Nanobody design against a cyanobacterial RCK N-terminal domain-containing protein

The target was an RCK N-terminal domain-containing protein from Cyanophyceae.

Target sequence: MAKLHQVNSSDKLLRWLHPGQFDWDEKRPTSAAFKDDEMSVDILCLTTIEESYDRAKKIGKNAVVSIPAELVIEKGLEVKHDPVDGNDAHAVILGKKTKSIAKFLATNCEVEIYPSKDEPS

Starting nanobody, numbered sequentially: QLQLVESGGGLVQAGGSLRLSCTASGSPSAMGWFRQGPGKEREFVASISEDGDSAYYVDSVKGRFTISRDNAKNTLYLQMNSLKSEDTAVYYCAAGSNFDTYGKFHWGKGTRVTVSS

This is the structural model for those sequences.
Amino acid sequence: MAKLHQVNSSDKLLRWLHPGQFDWDEKRPTSAAFKDDEMSVDILCLTTIEESYDRAKKIGKNAVVSIPAELVIEKGLEVKHDPVDGNDAHAVILGKKTKSIAKFLATNCEVEIYPSKDEPS
Amino acid sequence: QLQLVESGGGLVQAGGSLRLSCTASGSPSAMGWFRQGPGKEREFVASISEDGDSAYYVDSVKGRFTISRDNAKNTLYLQMNSLKSEDTAVYYCAAGSNFDTYGKFHWGKGTRVTVSS
């Protein structure tokens, strides 16, 4: 029986962004990146930022931000470790993310890997 | 469960065009295309949101490929223009909630595209 990680307040959670989910004026994600009812994240202590980003690129994501688990727990949301094939660090943040909660997470995360400001090819 | 069936692959000259289709047996959420070239890992090509309003592309296909969907027909499309030999691959349709968990995608069986010089 596989042992699951118990997420605690000192953990950091990695959220991947689609290209349109970054606000260049504010230099942070838009709140749209945080509205999923089962919101996928990687548990940082079970991976690295580079490894998480490599997985993100495989499905078209181009940026990575980190969220202190403390802030997620303070908003009454549950974080469950949810390993999947090819990603042992995968977790889900459960619960309804109201507009207020999504905005709070978007404004209180740190950008770990910025999206590129691509020049036209 | 959810079944995805691709079609439209074939042999095409460099500079040519193909249109791939993927028909779903139900009403999937976000969908996308991946491809696997000879001796390579499967790689992302494009994805599209459930409502069709947001599309994302790998850099190597931007400006040449267009993803779209027709939700009345539960069908995903990939219009491929200005094809290059490096586009040669088996193309796979995929469906997943919000397209953010690779290991939870539903996959089609693939359709082969060969681009000759």

All structures and outcomes described here came from a structural model, and are plausible predictions that have not been checked by experiment.

The first variant made the replacement T101L in the starting design, which served as the parent. Binder T101 had hydrogen-bonded to target S40 and rested against target V84 and H90. The variant was predicted to bind worse and was dropped. The model could not place it reliably on the target, but leucine lacks the hydroxyl and may have been too bulky for the space.

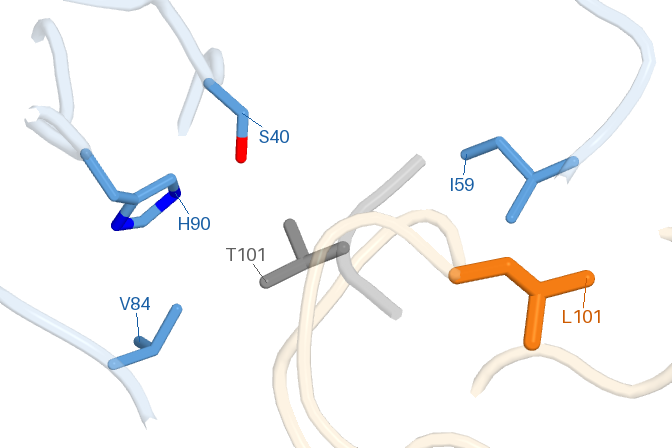
T101L near target S40, I59, V84 and H90, with the old side chain in gray, the new one in orange and the target's residues in blue. Here and below, any dashes link polar atoms that lie close in one sampled model; a bond that most other predictions lack is treated as absent in the text.

Y56N, N98K and Y102K were tried together. In the parent, Y56 lay against target H18 and P19, N98 against target D36, and Y102 against target I59. This combination ranked lower, so the parent stayed. No dependable complex emerged. Trading two aromatic rings for polar side chains probably cost packing, although the three effects could not be separated.

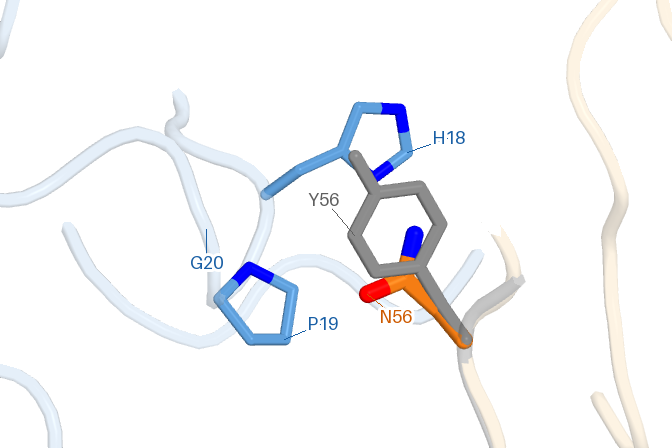
Y56N, laid onto the parent's pose, with target H18, P19 and G20.

Another variant combined S47R, F99Y and Y102L. Binder S47 had grazed target H18, F99 had made light contact with target H18, I59 and K61, and Y102 had leaned on target I59. By the model, it was less likely to bind, and it was set aside. Its position on the target was uncertain, leaving no contacts to explain the loss.

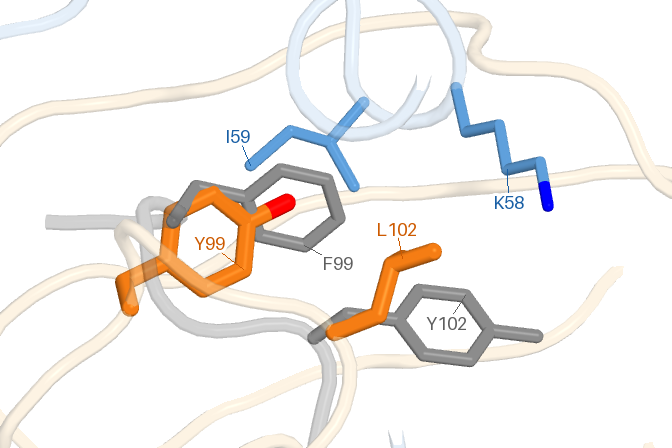
F99Y and Y102L with target K58 and I59.

D100Q, G103Y and K104W changed the binder's third binding loop, CDR3. D100 had formed a salt bridge with target R15 while sitting near the like charge of target D36. G103 had just reached target D85, and K104 had paired with target D82 and lain along target V84. Binding was predicted to be weaker, and the parent was retained. The new arrangement was unresolved, but removing both salt bridges while adding two large rings could have spoiled the loop's fit.

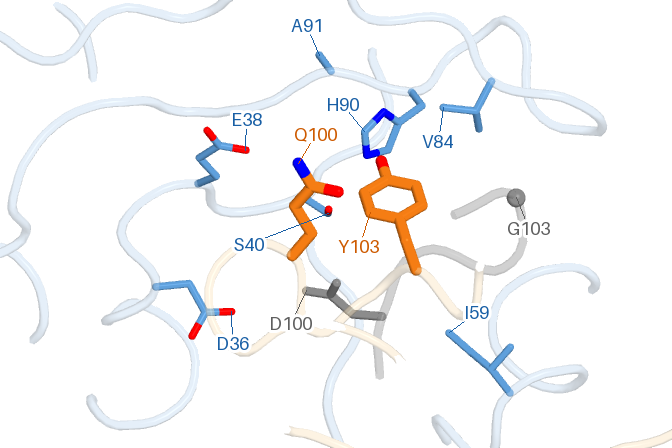
D100Q and G103Y, laid onto the parent's pose, with target D36, E38, S40, I59, V84, H90 and A91.

S47G was paired with N98W, replacing a serine at the edge of target H18 and an asparagine that contacted target D36. The pair ranked below the parent and was discarded. The model gave no trustworthy placement. A bulky indole may be a poor neighbor for an aspartate, though the glycine could also have contributed.

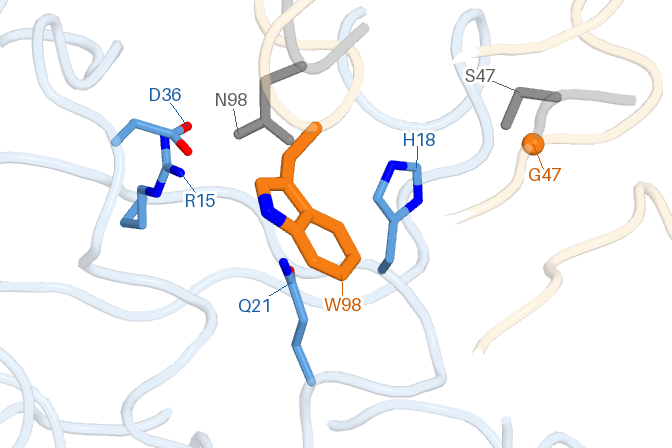
N98W and S47G with target R15, H18, Q21 and D36.

Y56V and K104F came next. The binder's tyrosine had covered target H18 and P19, and its lysine had bridged to target D82 beside target V84. The model expected worse binding, so neither was kept. With no reliable complex to inspect, the likely explanation was chemical: valine offers less surface than a ring, and phenylalanine cannot pair with a carboxylate.

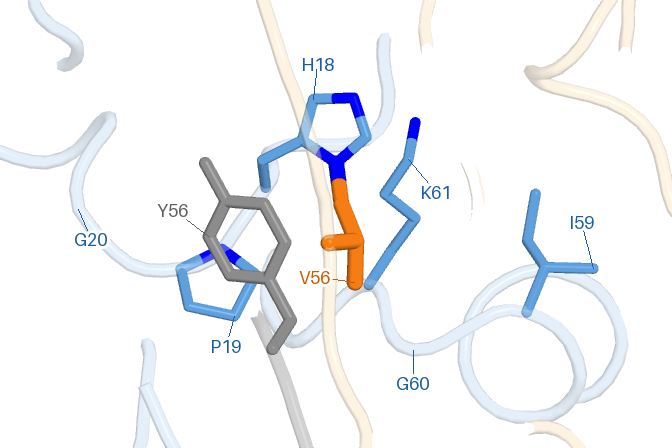
Y56V with target H18, P19, G20, I59, G60 and K61.

S54D and T101V were made together. Binder S54 had no consistent contact with the target, whereas T101 donated or accepted a hydrogen bond at target S40 and touched target V84 and H90. This variant was predicted to bind better and became the parent. D54 also found no regular partner, and V101 kept the packing on V84 and H90. Binder D100 took over the hydrogen bond to target S40 and lost its salt bridge with target R15. Valine has nearly threonine's shape with a more nonpolar surface, which plausibly suited this spot, but its effect was not isolated from that of S54D.

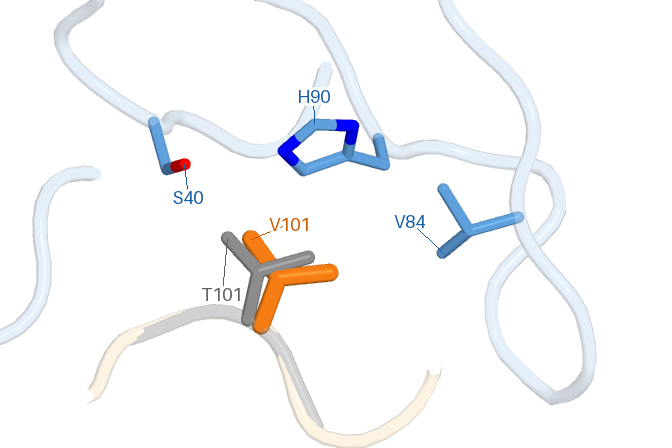
T101V with target S40, V84 and H90.

On this parent, V101T restored the threonine and Y102I changed its neighbor. V101 had sat against target V84 and H90, and Y102 against target K58 and I59. The variant ranked far lower and was rejected. It had no well-defined binding mode. The reversal may have undone the earlier gain, with loss of the tyrosine ring adding a further cost.

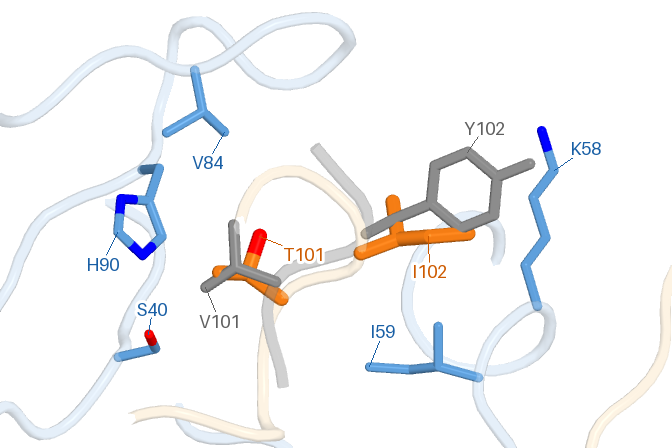
V101T and Y102I with target S40, K58, I59, V84 and H90.

F99L was tested alone, at a binder residue that only brushed target H18, I59 and K61. Predicted binding weakened, and the phenylalanine stayed. L99 still skimmed I59 and K61 but no longer reached H18. Binder D100 gained salt bridges with target R15 and K61 while losing its hydrogen bond to target S40. That shift suggested that the ring helped position the neighboring part of the loop.

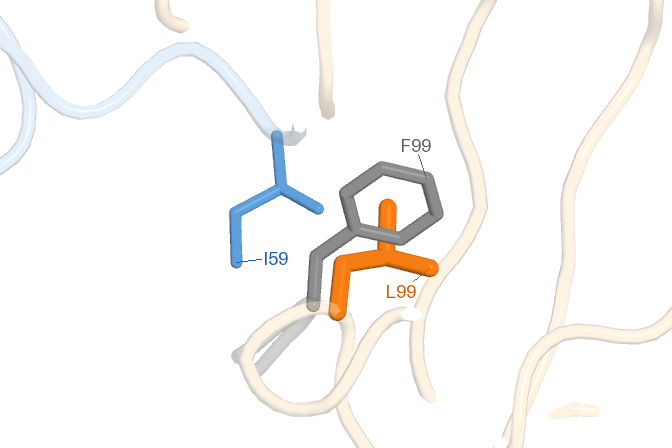
F99L with target I59.

F99T put a small polar side chain in place of the same ring, on the fringe of target H18, I59 and K61. By the model, this variant was far less likely to bind, and it was not carried forward. It could not be positioned with confidence. Threonine may have been too short or too polar to provide the same support.

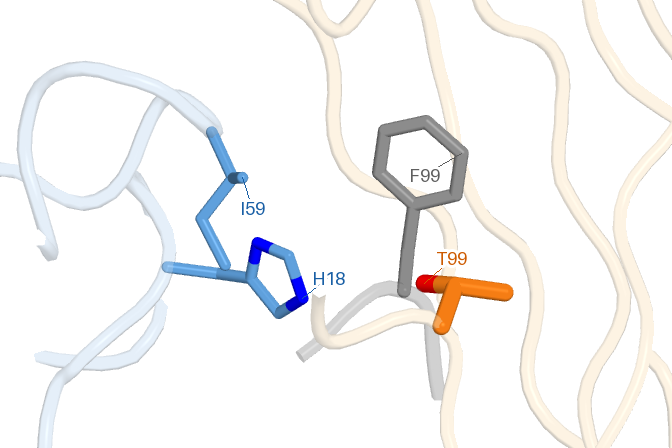
F99T with target H18 and I59.

N98D, F99M and Y102I were then combined. In the parent, N98 touched and hydrogen-bonded to target D36, F99 made its glancing contacts, and Y102 lay on target K58 and I59. The prediction was for much worse binding, which left the parent unchanged. No credible complex was obtained. An aspartate beside target D36 could have been repelled, but two aromatic rings were removed as well, so no single replacement could be blamed.

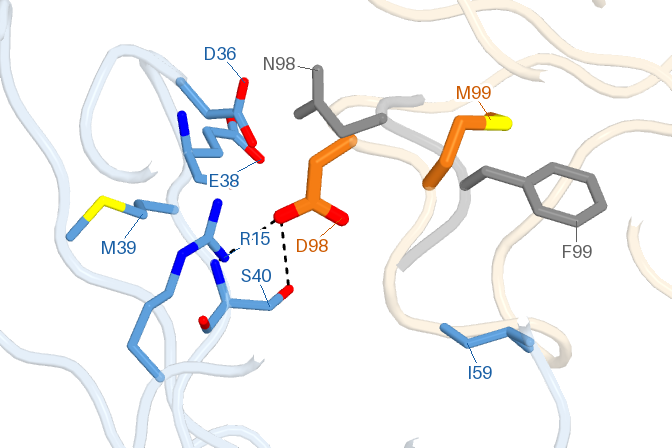
N98D and F99M with target R15, D36, E38, M39, S40 and I59.

F99V offered a small nonpolar side chain where the phenylalanine had lightly met target H18, I59 and K61. It ranked far below the parent and was dropped, again without a settled placement. Because valine and threonine both fared so poorly, polarity alone was an unlikely explanation. Both are short and branch close to the backbone, and the milder loss with leucine suggested that this position needed bulk and reach.

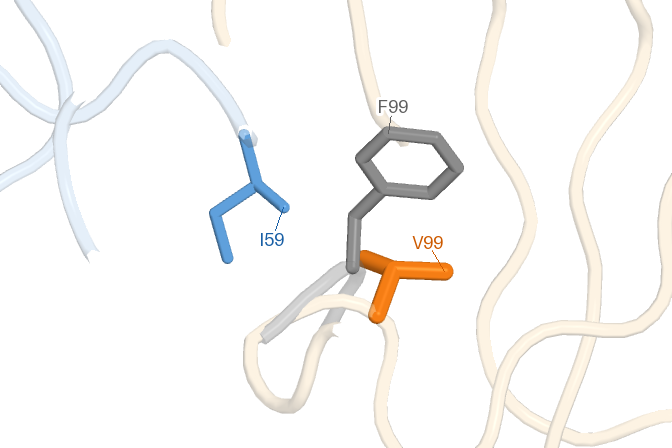
F99V with target I59.

N98S was tried with F99L, replacing the amide that hydrogen-bonded to target D36 and the ring that bordered target H18, I59 and K61. The variant was predicted to bind more weakly, and the parent stood. S98 made only slight contact with target S40, as did L99 with target I59 and K61. Binder D100 again gained salt bridges to target R15 and K61, which apparently did not make up for the shorter side chains.

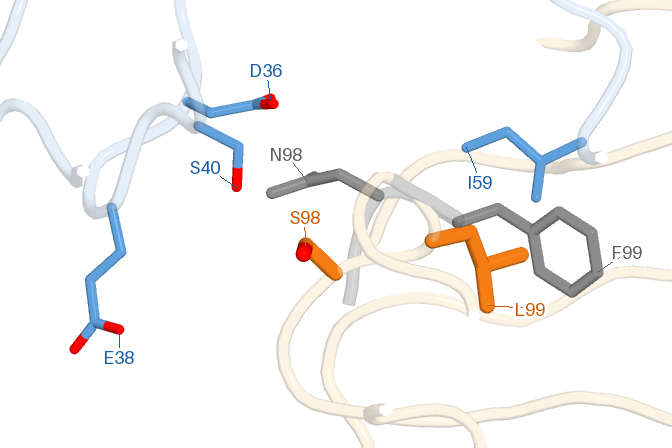
N98S and F99L with target D36, E38, S40 and I59.

K104R exchanged one positive side chain for another, where the lysine had formed a salt bridge with target D82 and rested on target V84. The model predicted tighter binding, and this variant became the parent. R104 kept both contacts, and binder D100 regained its salt bridge with target R15 without giving up target S40. Arginine's longer reach and broad guanidinium group may have met D82 at a better angle and let the loop settle more favorably.

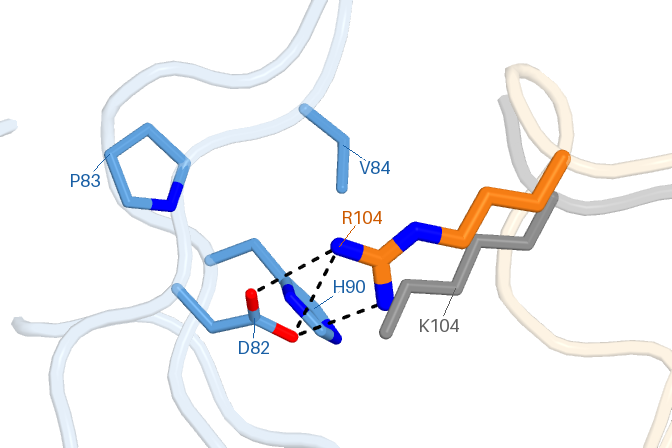
K104R with target D82, P83, V84 and H90.

S49N, S97K and G103A were introduced together. Neither binder serine had a lasting contact with the target, and G103 only skirted target D85. The variant ranked higher, and all three replacements passed into the parent. N49 still had no regular contact, but K97 lay against target E38 and formed a salt bridge with it. A103 settled onto target V84 and D85, and binder N98 gained a hydrogen bond to the backbone of target E38. The new charge pair and the added methyl group were both plausible contributors, though their shares were unknown.

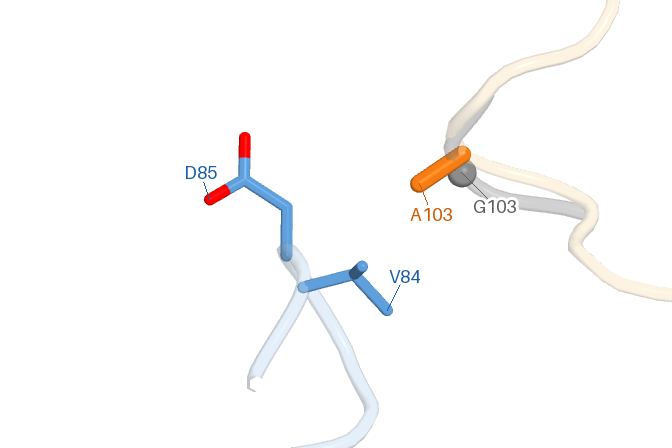
G103A with target V84 and D85.

Y102I was then made by itself, replacing a tyrosine that packed against target I59. It was predicted to bind far worse, so the tyrosine remained. I102 still contacted I59, while binder D100 lost its hydrogen bond to target S40 and gained a salt bridge with target K61. These changes did not fully explain so large a loss. The ring's shape may have helped hold the loop in place, and the result suggested that Y102I had also hurt the earlier combinations containing it.

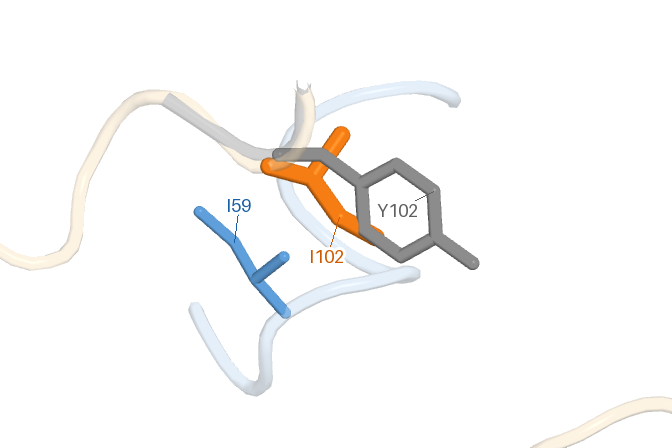
Y102I with target I59.

S47H and N98T were combined. In this parent, S47 had no persistent target contact, while N98 lay against target D36 and hydrogen-bonded to the backbone of target E38. The model rated the variant less likely to bind, and it was not adopted. H47 just reached target H18, and T98 kept only a faint contact with D36. Binder D100 again traded target S40 for target K61. Loss of the asparagine's amide was a reasonable explanation, although the histidine was not tested separately.

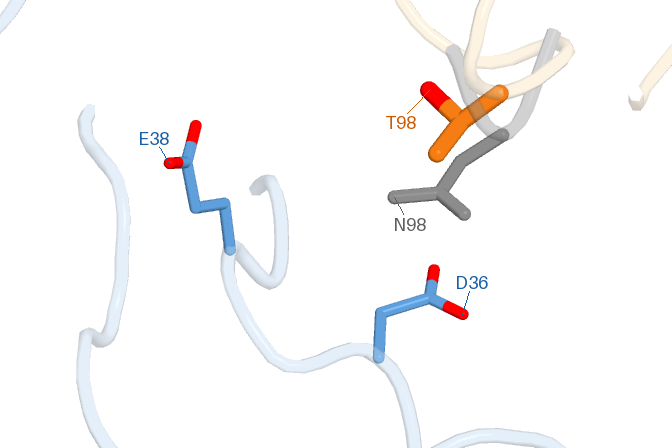
N98T with target D36 and E38.

The best design overall carried S49N, S54D, S97K, T101V, G103A and K104R. It ranked far higher than the starting nanobody, and its interface was predicted with confidence.

Final sequence: QLQLVESGGGLVQAGGSLRLSCTASGSPSAMGWFRQGPGKEREFVASINEDGDDAYYVDSVKGRFTISRDNAKNTLYLQMNSLKSEDTAVYYCAAGKNFDVYARFHWGKGTRVTVSS

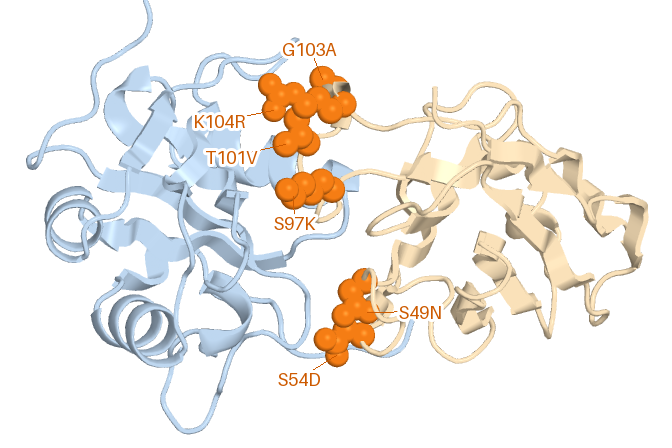
The whole final complex, with the target in pale blue, the binder in pale orange and the side chains that differ from the start as orange spheres.

The predictions favored an interface carried mainly by CDR3, with positive side chains facing the target's acidic ones: lysine at binder position 97 for target E38, and arginine at 104 for target D82. Compact nonpolar residues appeared to suit the surface around target V84, with valine at 101 also meeting target H90 and alanine at 103 meeting target D85. Of these replacements, only K104R was shown to help on its own.

The preferred polar contacts came from binder N98, against target D36 and the E38 backbone, and binder D100, which engaged target R15 and S40 together. Aromatic residues supplied much of the remaining packing, with binder F44, Y102 and F105 gathered on target I59 and binder Y56 on target H18 and P19. Binder D59 added a backbone hydrogen bond to target S121.

The clearest things to avoid, by the model, were smaller side chains at binder F99, despite its light contacts, and isoleucine at 102. Leucine at 101 was also disfavored. Every variant that replaced N98 or Y56, or removed the charge at 104, ranked lower, though always with other replacements present. Extra salt bridges were no guarantee, since the one between binder D100 and target K61 appeared only in lower-ranked variants. The predictions favored keeping the loop's aromatic rings and polar anchors, and adding close-fitting nonpolar groups and complementary charges around them.